Redesigning a binder for Immunity protein 10, one question at a time

The target is Immunity protein 10 from Glycomyces: MEFTVAQAGGYIEGRVAGLGMREAGDEGHFFIFQGDLEEIDESERAMGWDTYHVNIDDEETNYGGIVRCVMDRESLRIEFSPEAADALDTSELSLALELTDAELSEAARYLRMILLSGRASEHPELLISGIE
The starting binder, an 86-residue minibinder, is: GLKVEGFTGKGEEKNKKGDTVLYKLRQIILRDDDDDDDYLVFRHYEIATKNKTIQLSEREKVKDPSKVKAEAIKKLKELAEPVVNE

In silico complex, binder last:
Amino acid sequence: MEFTVAQAGGYIEGRVAGLGMREAGDEGHFFIFQGDLEEIDESERAMGWDTYHVNIDDEETNYGGIVRCVMDRESLRIEFSPEAADALDTSELSLALELTDAELSEAARYLRMILLSGRASEHPELLISGIE
Amino acid sequence: GLKVEGFTGKGEEKNKKGDTVLYKLRQIILRDDDDDDDYLVFRHYEIATKNKTIQLSEREKVKDPSKVKAEAIKKLKELAEPVVNE
């Protein structure tokens, strides 16, 4: 799936980091990544909540499942595991980035925090170049 | 630029059988500083036990976000109630 991202912003709320990315306009698609930056308790781990969370629009979500994430100033490409691809109804995201320098730096910083949070077996190969 | 704010609410209870029930709300509020006063609110609700998961996502556009957290928490509890009563 291919999209053009015109806006991005991150947040920290308590121990949770999040990154929102979206297309321009009222009907633009949005992509949300969230990770808990601290220890996850045993009950949450038993439910599989001990990794980052991916959301595509208001329908498709998954815990973990990013196997590769490649970002430069013009693009963000994400490849999903077979299980995540089934849950998200896509094997990949290809995001063309039309972001300011500040937004690019923020998105890269939040992606590092979020995608490398939690269970190590869900950490993708993460390559970010040409930013910061 | 895009302003993003988030809220994560969590809870844990035992159902009548003694099984652990976890519930989680993820709420995100997006606002474009260069646009009008509207806020886009995204919510993801999750109720889970070892044997069952219920998920619901919703999107809402509002002019006044002052009650969106309370409304989301109320709905999370309503979604959790049948599972806690099992």

Where does the binder sit? It lays four strands against a target surface with three characters. There is a greasy, aromatic part (Tyr11, Phe30, Ile32, Trp49, Tyr63), a polar stretch (Gln34, His53, Asn55, Thr61), and acidic spots at Glu44, Asp26, Asp57 and Asp58. Binder strand 2 runs through the middle, with Leu22 and Lys24 near Trp49, Arg26 near Tyr63, and Ile28 near Ile32.

How is each change judged? Structures and effects alike are computed, by comparing modelled interfaces, and nothing here was measured. Each mutant is compared with the parent, the best design so far; a mutant that comes out ahead becomes the next parent, and otherwise the parent stays.

What do I28V + H44F do, on the neighboring strands 2 and 3? The mutant is superior by the score, by a plain margin, and becomes the parent. Ile28 packs against the target's Tyr11, Ile32 and Gln34; the smaller Val28 keeps the first two. His44 touches only His53, while Phe44 also reaches Thr61 and Tyr63. The broader aromatic contact may explain the gain, though the two mutations are not separated.

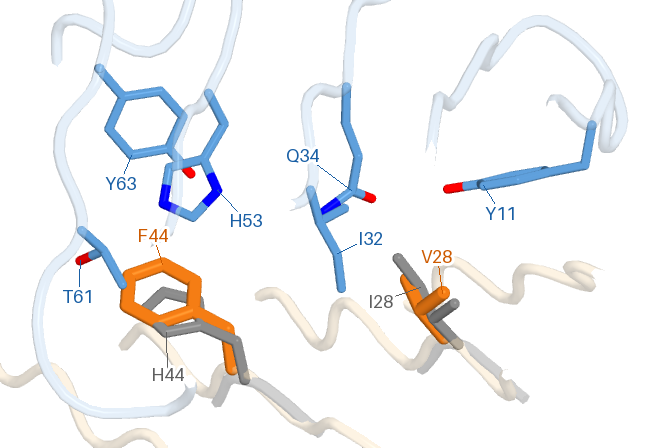
I28V + H44F, with the old side chains in gray, the new ones in orange, and the target's Tyr11, Ile32, Gln34, His53, Thr61 and Tyr63 in blue. These views use one predicted model apiece and draw its polar contacts as dashes; some don't hold up in repeat predictions, and the text doesn't count them.

What if strand 1 loses a glycine and strand 2 a lysine, through G6V + K24W? Predicted affinity is much lower, so the parent stays. Lys24 pairs its charge with the target's Glu44 and lies on Trp49; Trp24 keeps only the Trp49 contact. Val6 gains packing on Tyr11. Losing the charge pair is a likely part of the cost, but Gly6 changes too, so the blame cannot be assigned.

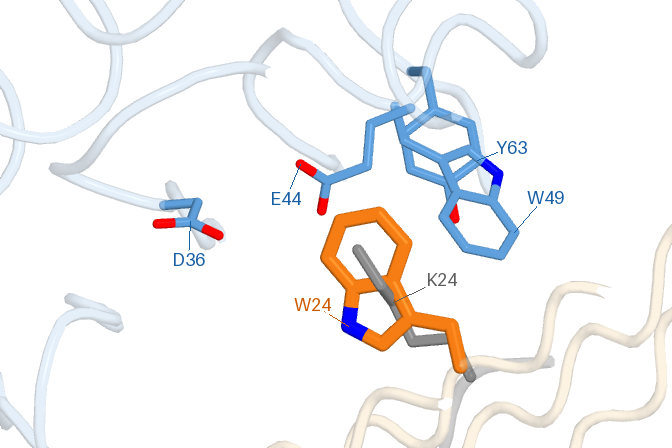
K24W beside the target's Asp36, Glu44, Trp49 and Tyr63.

How does strand 1 take L2M + E5V? The mutant comes out far behind in the prediction. Yet Met2 keeps Leu2's packing on the target's Gln7, Ala8 and Gly20 and adds Arg22, while residue 5 only grazes Tyr11 before and after. Elsewhere, the binder's Leu40 loses its contact with Phe30. These contacts do not account for so large a drop.

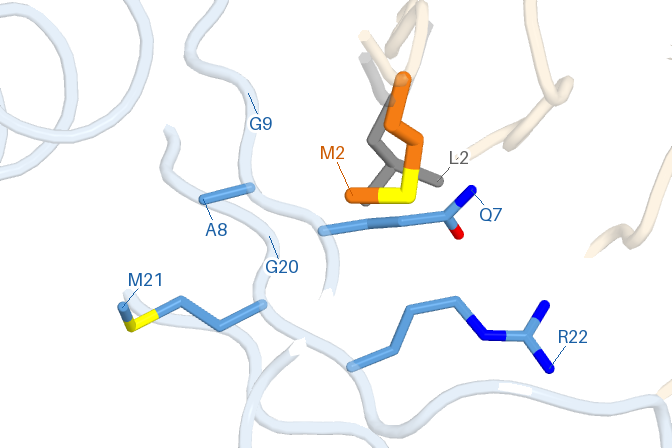
L2M beside the target's Gln7, Ala8, Gly9, Gly20, Met21 and Arg22.

Can arginine stand in for lysine at two places, with K10R + K24R? The score hardly moves, and the parent is kept. Both lysines pair with the target's Glu44, and both arginines still do, each adding a salt bridge to Asp36. Residue 10 also stays near Arg15, a like charge. Keeping the positive charge probably matters more here than which basic residue carries it.

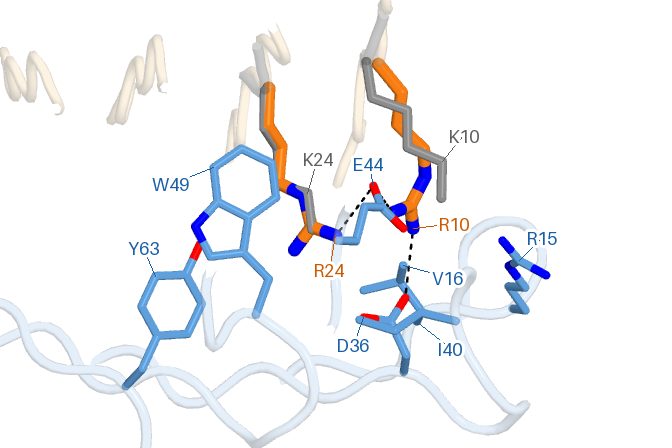
K10R + K24R beside the target's Arg15, Val16, Asp36, Ile40, Glu44, Trp49 and Tyr63.

What about E5M on strand 1 with E58K on strand 4? The pair is predicted to be harmless, with no real change. Residue 5 grazes the target's Tyr11 whether it is glutamate or methionine, and residue 58 grazes the target's Asp58 whether it is glutamate or lysine. Lysine has the better charge for that aspartate, but contact this slight probably gives it little effect.

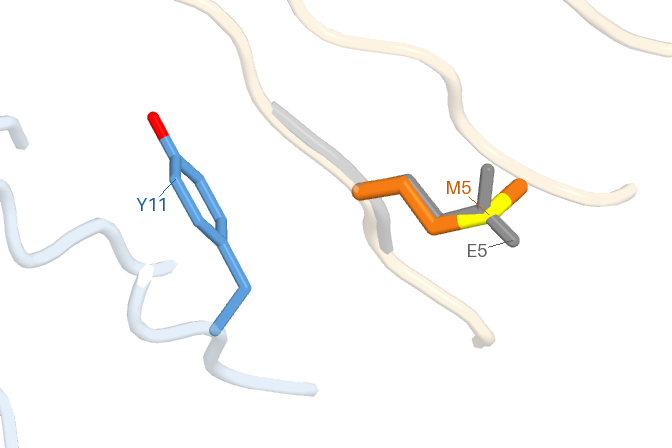
E5M beside the target's Tyr11.

What do L30M + F44I do, again on strands 2 and 3? The mutant is plainly superior by the score and becomes the new parent. Met30 keeps Leu30's packing on the target's Phe30. Ile44 holds Thr61 but gives up His53 and Tyr63. Nearby, Arg26 gains a hydrogen bond to Tyr63, and Gln55 one to Thr61. The smaller Ile44 may leave room for these polar contacts, though either mutation could be responsible.

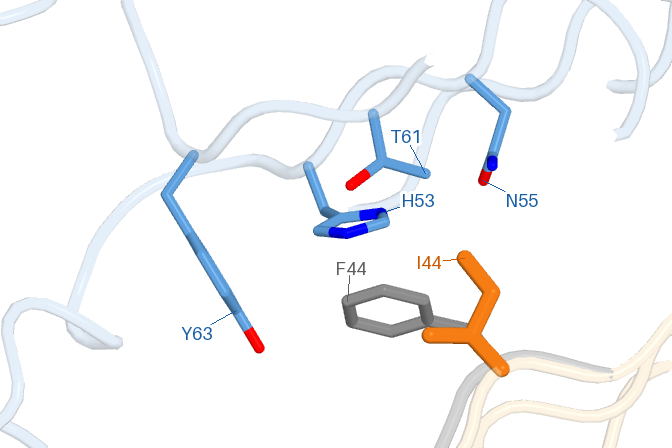
F44I beside the target's His53, Asn55, Thr61 and Tyr63.

Does strand 3 accept more grease, with E46V + A48M? This mutant is predicted to destabilize the complex strongly. Glu46 packs on the target's Trp49 and Tyr63 and hydrogen-bonds to Tyr63; Val46 retains only the Trp49 packing. Met48 touches Met47 and Trp49, just as Ala48 does. Valine cannot make the side-chain hydrogen bond, which may be part of the loss, but the larger Met48 is not cleared.

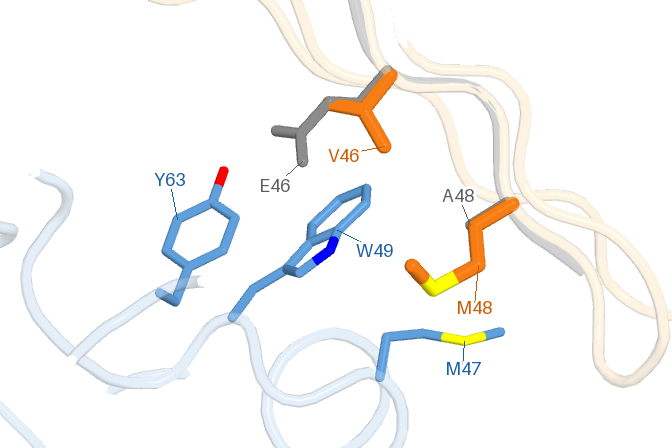
E46V + A48M beside the target's Met47, Trp49 and Tyr63.

What follows from F7L on strand 1 and R26H on strand 2? Predicted affinity falls far below the parent's. Residue 7 barely meets the target's Glu13 in either form. His26 keeps hydrogen bonds to Gln34 and Tyr63, but its packing moves from His53 and Tyr63 to Gln34. Histidine is shorter than arginine and usually uncharged, so it may fill this spot less well, though the pair was tested together.

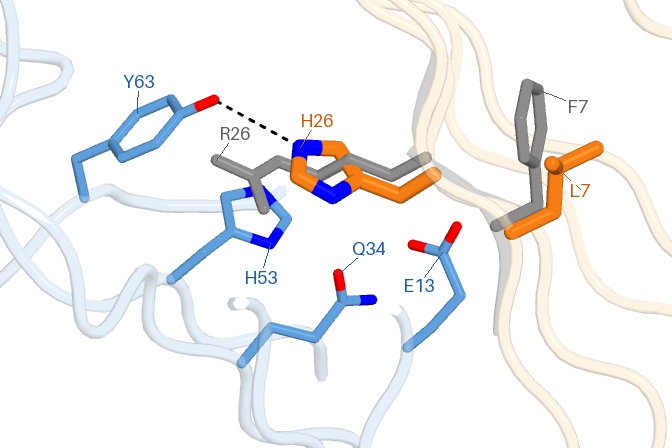
F7L + R26H beside the target's Glu13, Gln34, His53 and Tyr63.

Is anything gained by D38K, in a loop, with I44F, which restores the earlier phenylalanine? The mutant is about level with the parent. Asp38 has no steady contact, whereas Lys38 forms a salt bridge with the target's Asp26. Phe44 regains His53 and keeps Thr61, but Arg26 loses its hydrogen bond to Gln34, and Gln55 its bond to Thr61. Gains and losses may simply offset.

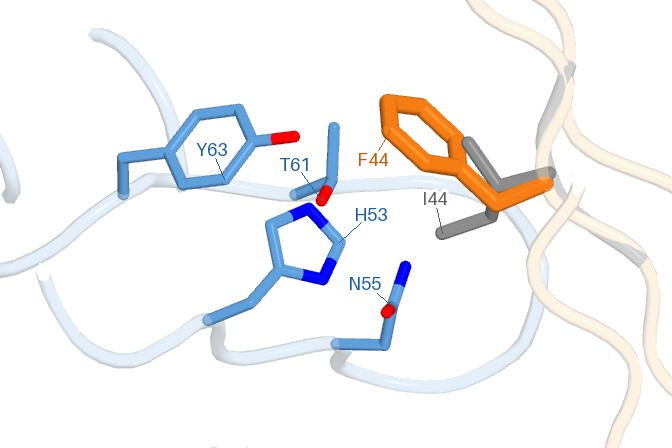
I44F beside the target's His53, Asn55, Thr61 and Tyr63.

What if strand 3 gets a hydroxyl and the following loop a greasy residue, through F42Y + K50L? The prediction shows no meaningful change. Tyr42 stays on the target's Phe30 and Ile32 but leaves Asn55 and Asp58. Leu50 packs on Ala46 and Met47, which Lys50 scarcely meets, while Arg59 loses its salt bridges to Asp57 and Asp58. New greasy contact may be paying for lost charge pairing.

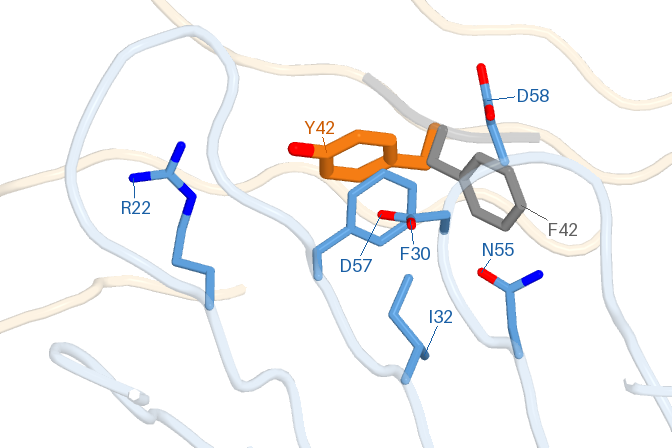
F42Y beside the target's Arg22, Phe30, Ile32, Asn55, Asp57 and Asp58.

How does strand 2 cope with L22R + R26K? Very badly: the mutant is far inferior by the score. Leu22 packs on the target's Ser43, Glu44, Met47 and Trp49, and Arg22 keeps only Met47. Lys26 still hydrogen-bonds to Tyr63 but drops Gln34 as a partner, taking up His53 instead. A charged side chain probably suits the greasy spot at Met47 and Trp49 poorly, though Lys26 may share the cost.

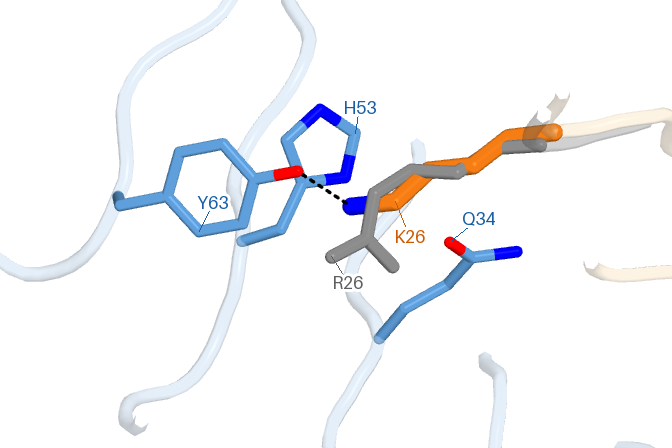
R26K beside the target's Gln34, His53 and Tyr63.

What do A48K on strand 3 and K61I on strand 4 change? Next to nothing by the score; the pair is predicted to be harmless. Lys48 retains Ala48's packing on the target's Met47 and Trp49 and adds a hydrogen bond to the backbone of Met47. Lys61 only brushes Asp26, and Ile61 makes no steady contact. Lysine's long, flexible chain may let it fit at position 48.

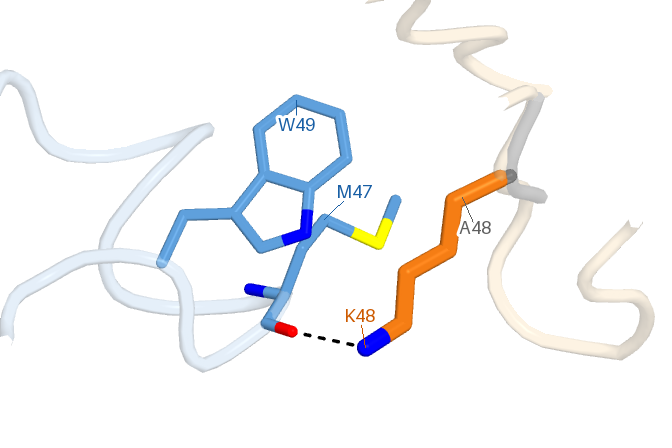
A48K beside the target's Met47 and Trp49.

What if two arginines go at once, through R26K + R59G? The mutant is predicted to be harmful, though not among the most severe cases. Lys26 keeps Tyr63 but loses Gln34 and His53. Arg59 packs on the target's Phe30 and pairs with Asp57 and Asp58, while Gly59 merely grazes Asp58. Glycine has no side chain to offer charge or packing, a likely contributor, but Lys26 may matter as well.

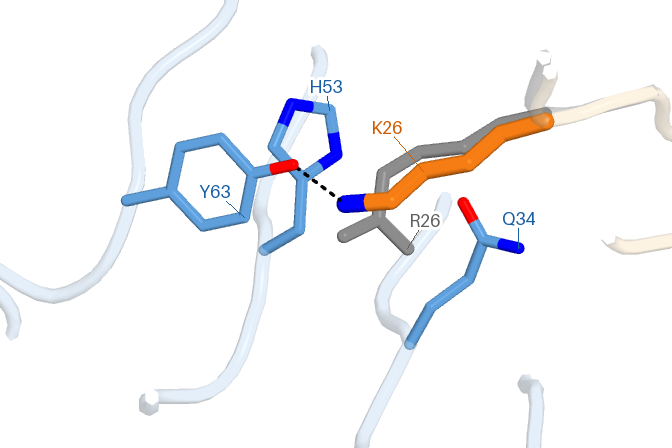
R26K beside the target's Gln34, His53 and Tyr63.

Do beta-branched residues suit strands 1 and 3, as T8V + A48T? Together they leave the mutant far behind in the prediction. Thr8 hydrogen-bonds through its backbone to the target's Glu13; Val8 loses that bond and packs on Val16. Thr48 keeps Met47 but not Trp49, and Arg59 loses its salt bridge to Asp57. The lost bond and packing fit a decline, but do not show which mutation drives it.

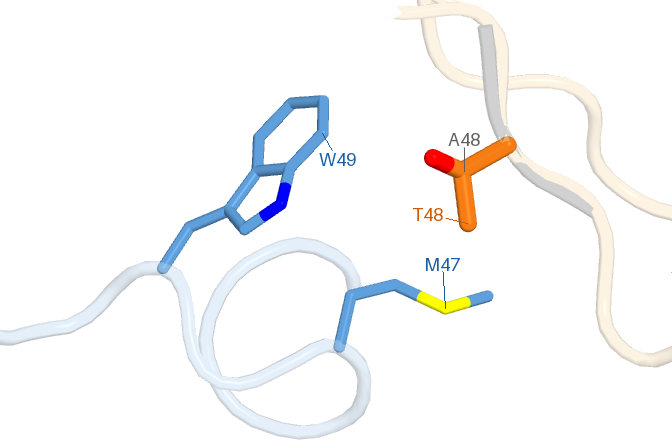
A48T beside the target's Met47 and Trp49.

What happens when both partners of Tyr63 change, with R26K + E46N? Predicted affinity is far lower. Lys26 now packs only on the target's Gln34, losing its hydrogen bonds and its hold on His53 and Tyr63. Asn46 still hydrogen-bonds to Tyr63 and packs on Trp49, but no longer packs on Tyr63. Asparagine is shorter than glutamate, so reduced reach may add to the loss at position 26.

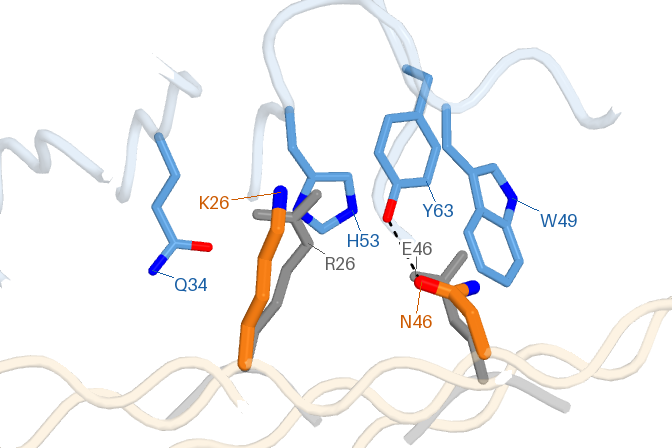
R26K + E46N beside the target's Gln34, Trp49, His53 and Tyr63.

Can a greasy side chain replace the central arginine, in R26L + K61I? The mutant is inferior by the score, by a plain margin. Leu26 packs on the target's Gln34 and His53 but has no hydrogen bonds, and Tyr63 is lost. Ile61 gives up only a glancing contact with Asp26. Leucine cannot satisfy polar partners, which is a plausible reason for the drop.

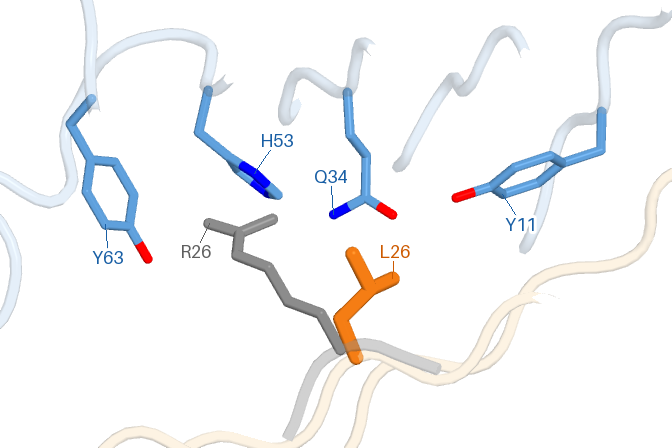
R26L beside the target's Tyr11, Gln34, His53 and Tyr63.

What do M30S on strand 2 and R59D on strand 4 bring? They are predicted to destabilize the complex strongly. Ser30 still touches the target's Phe30, with less greasy surface. Asp59 loses Phe30 and both salt bridges, and now sits near Asp58 with the same negative charge. Repulsion there is a likely factor, though Ser30 could also contribute.

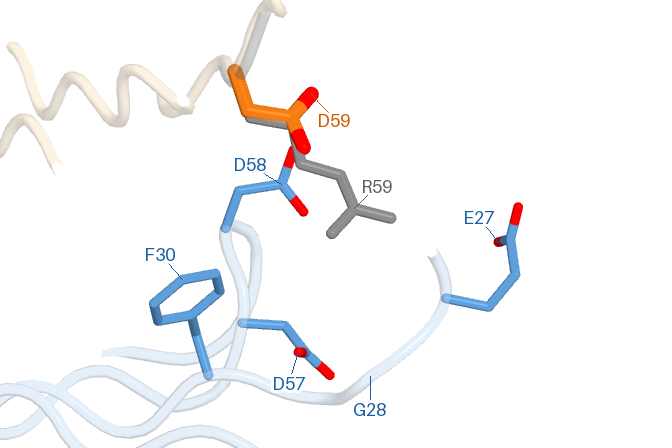
R59D beside the target's Glu27, Gly28, Phe30, Asp57 and Asp58.

Which design is best overall? It is the parent from L30M + F44I, which differs from the start by I28V, L30M and H44I and is predicted to be far better than it: GLKVEGFTGKGEEKNKKGDTVLYKLRQVIMRDDDDDDDYLVFRIYEIATKNKTIQLSEREKVKDPSKVKAEAIKKLKELAEPVVNE

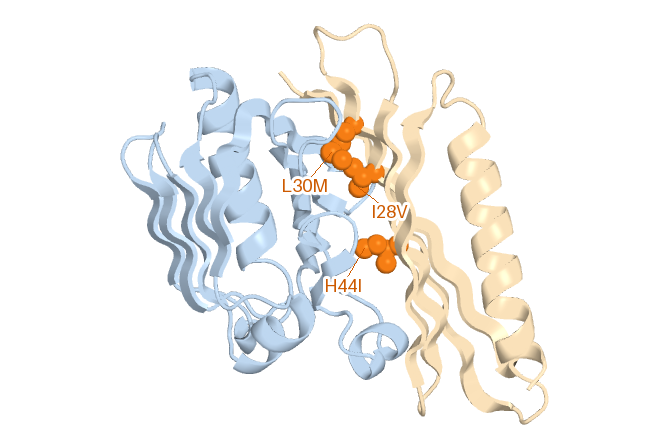
The whole final complex, with the target in pale blue, the binder in pale orange, and the side chains that differ from the start as orange spheres.

What does this target want from a binder? The predictions favor a polar, long-reaching arginine at position 26, facing Gln34, His53 and Tyr63: histidine, lysine and leucine all fall behind there, though always alongside another mutation. They favor a basic residue at 24, and at 10, facing Glu44; lysine and arginine score alike. Arginine at 59 suits Phe30, Asp57 and Asp58, and the mutants with glycine or aspartate there do worse.

Greasy side chains appear to belong at 22, against Met47 and Trp49, and at 28, 30 and 42, around Ile32 and Phe30; tyrosine is tolerated at 42. Position 44 accepts phenylalanine or isoleucine. Glutamate at 46 serves Trp49 and Tyr63, and the mutants with valine or asparagine there fare badly. Position 48 takes alanine or lysine, while methionine and threonine appear only in failing pairs.

What is best avoided? Negative charge beside Asp57 and Asp58, positive charge in the greasy spot at 22, and loss of polar groups near Tyr63. Extra charge near Asp26 seems to matter little: adding a lysine at 38 or removing one at 61 leaves the prediction level in the pairs tried. Strand 1 deserves caution, since changes at 2, 5, 6 and 8 occur in poor mutants whose contacts do not always say why.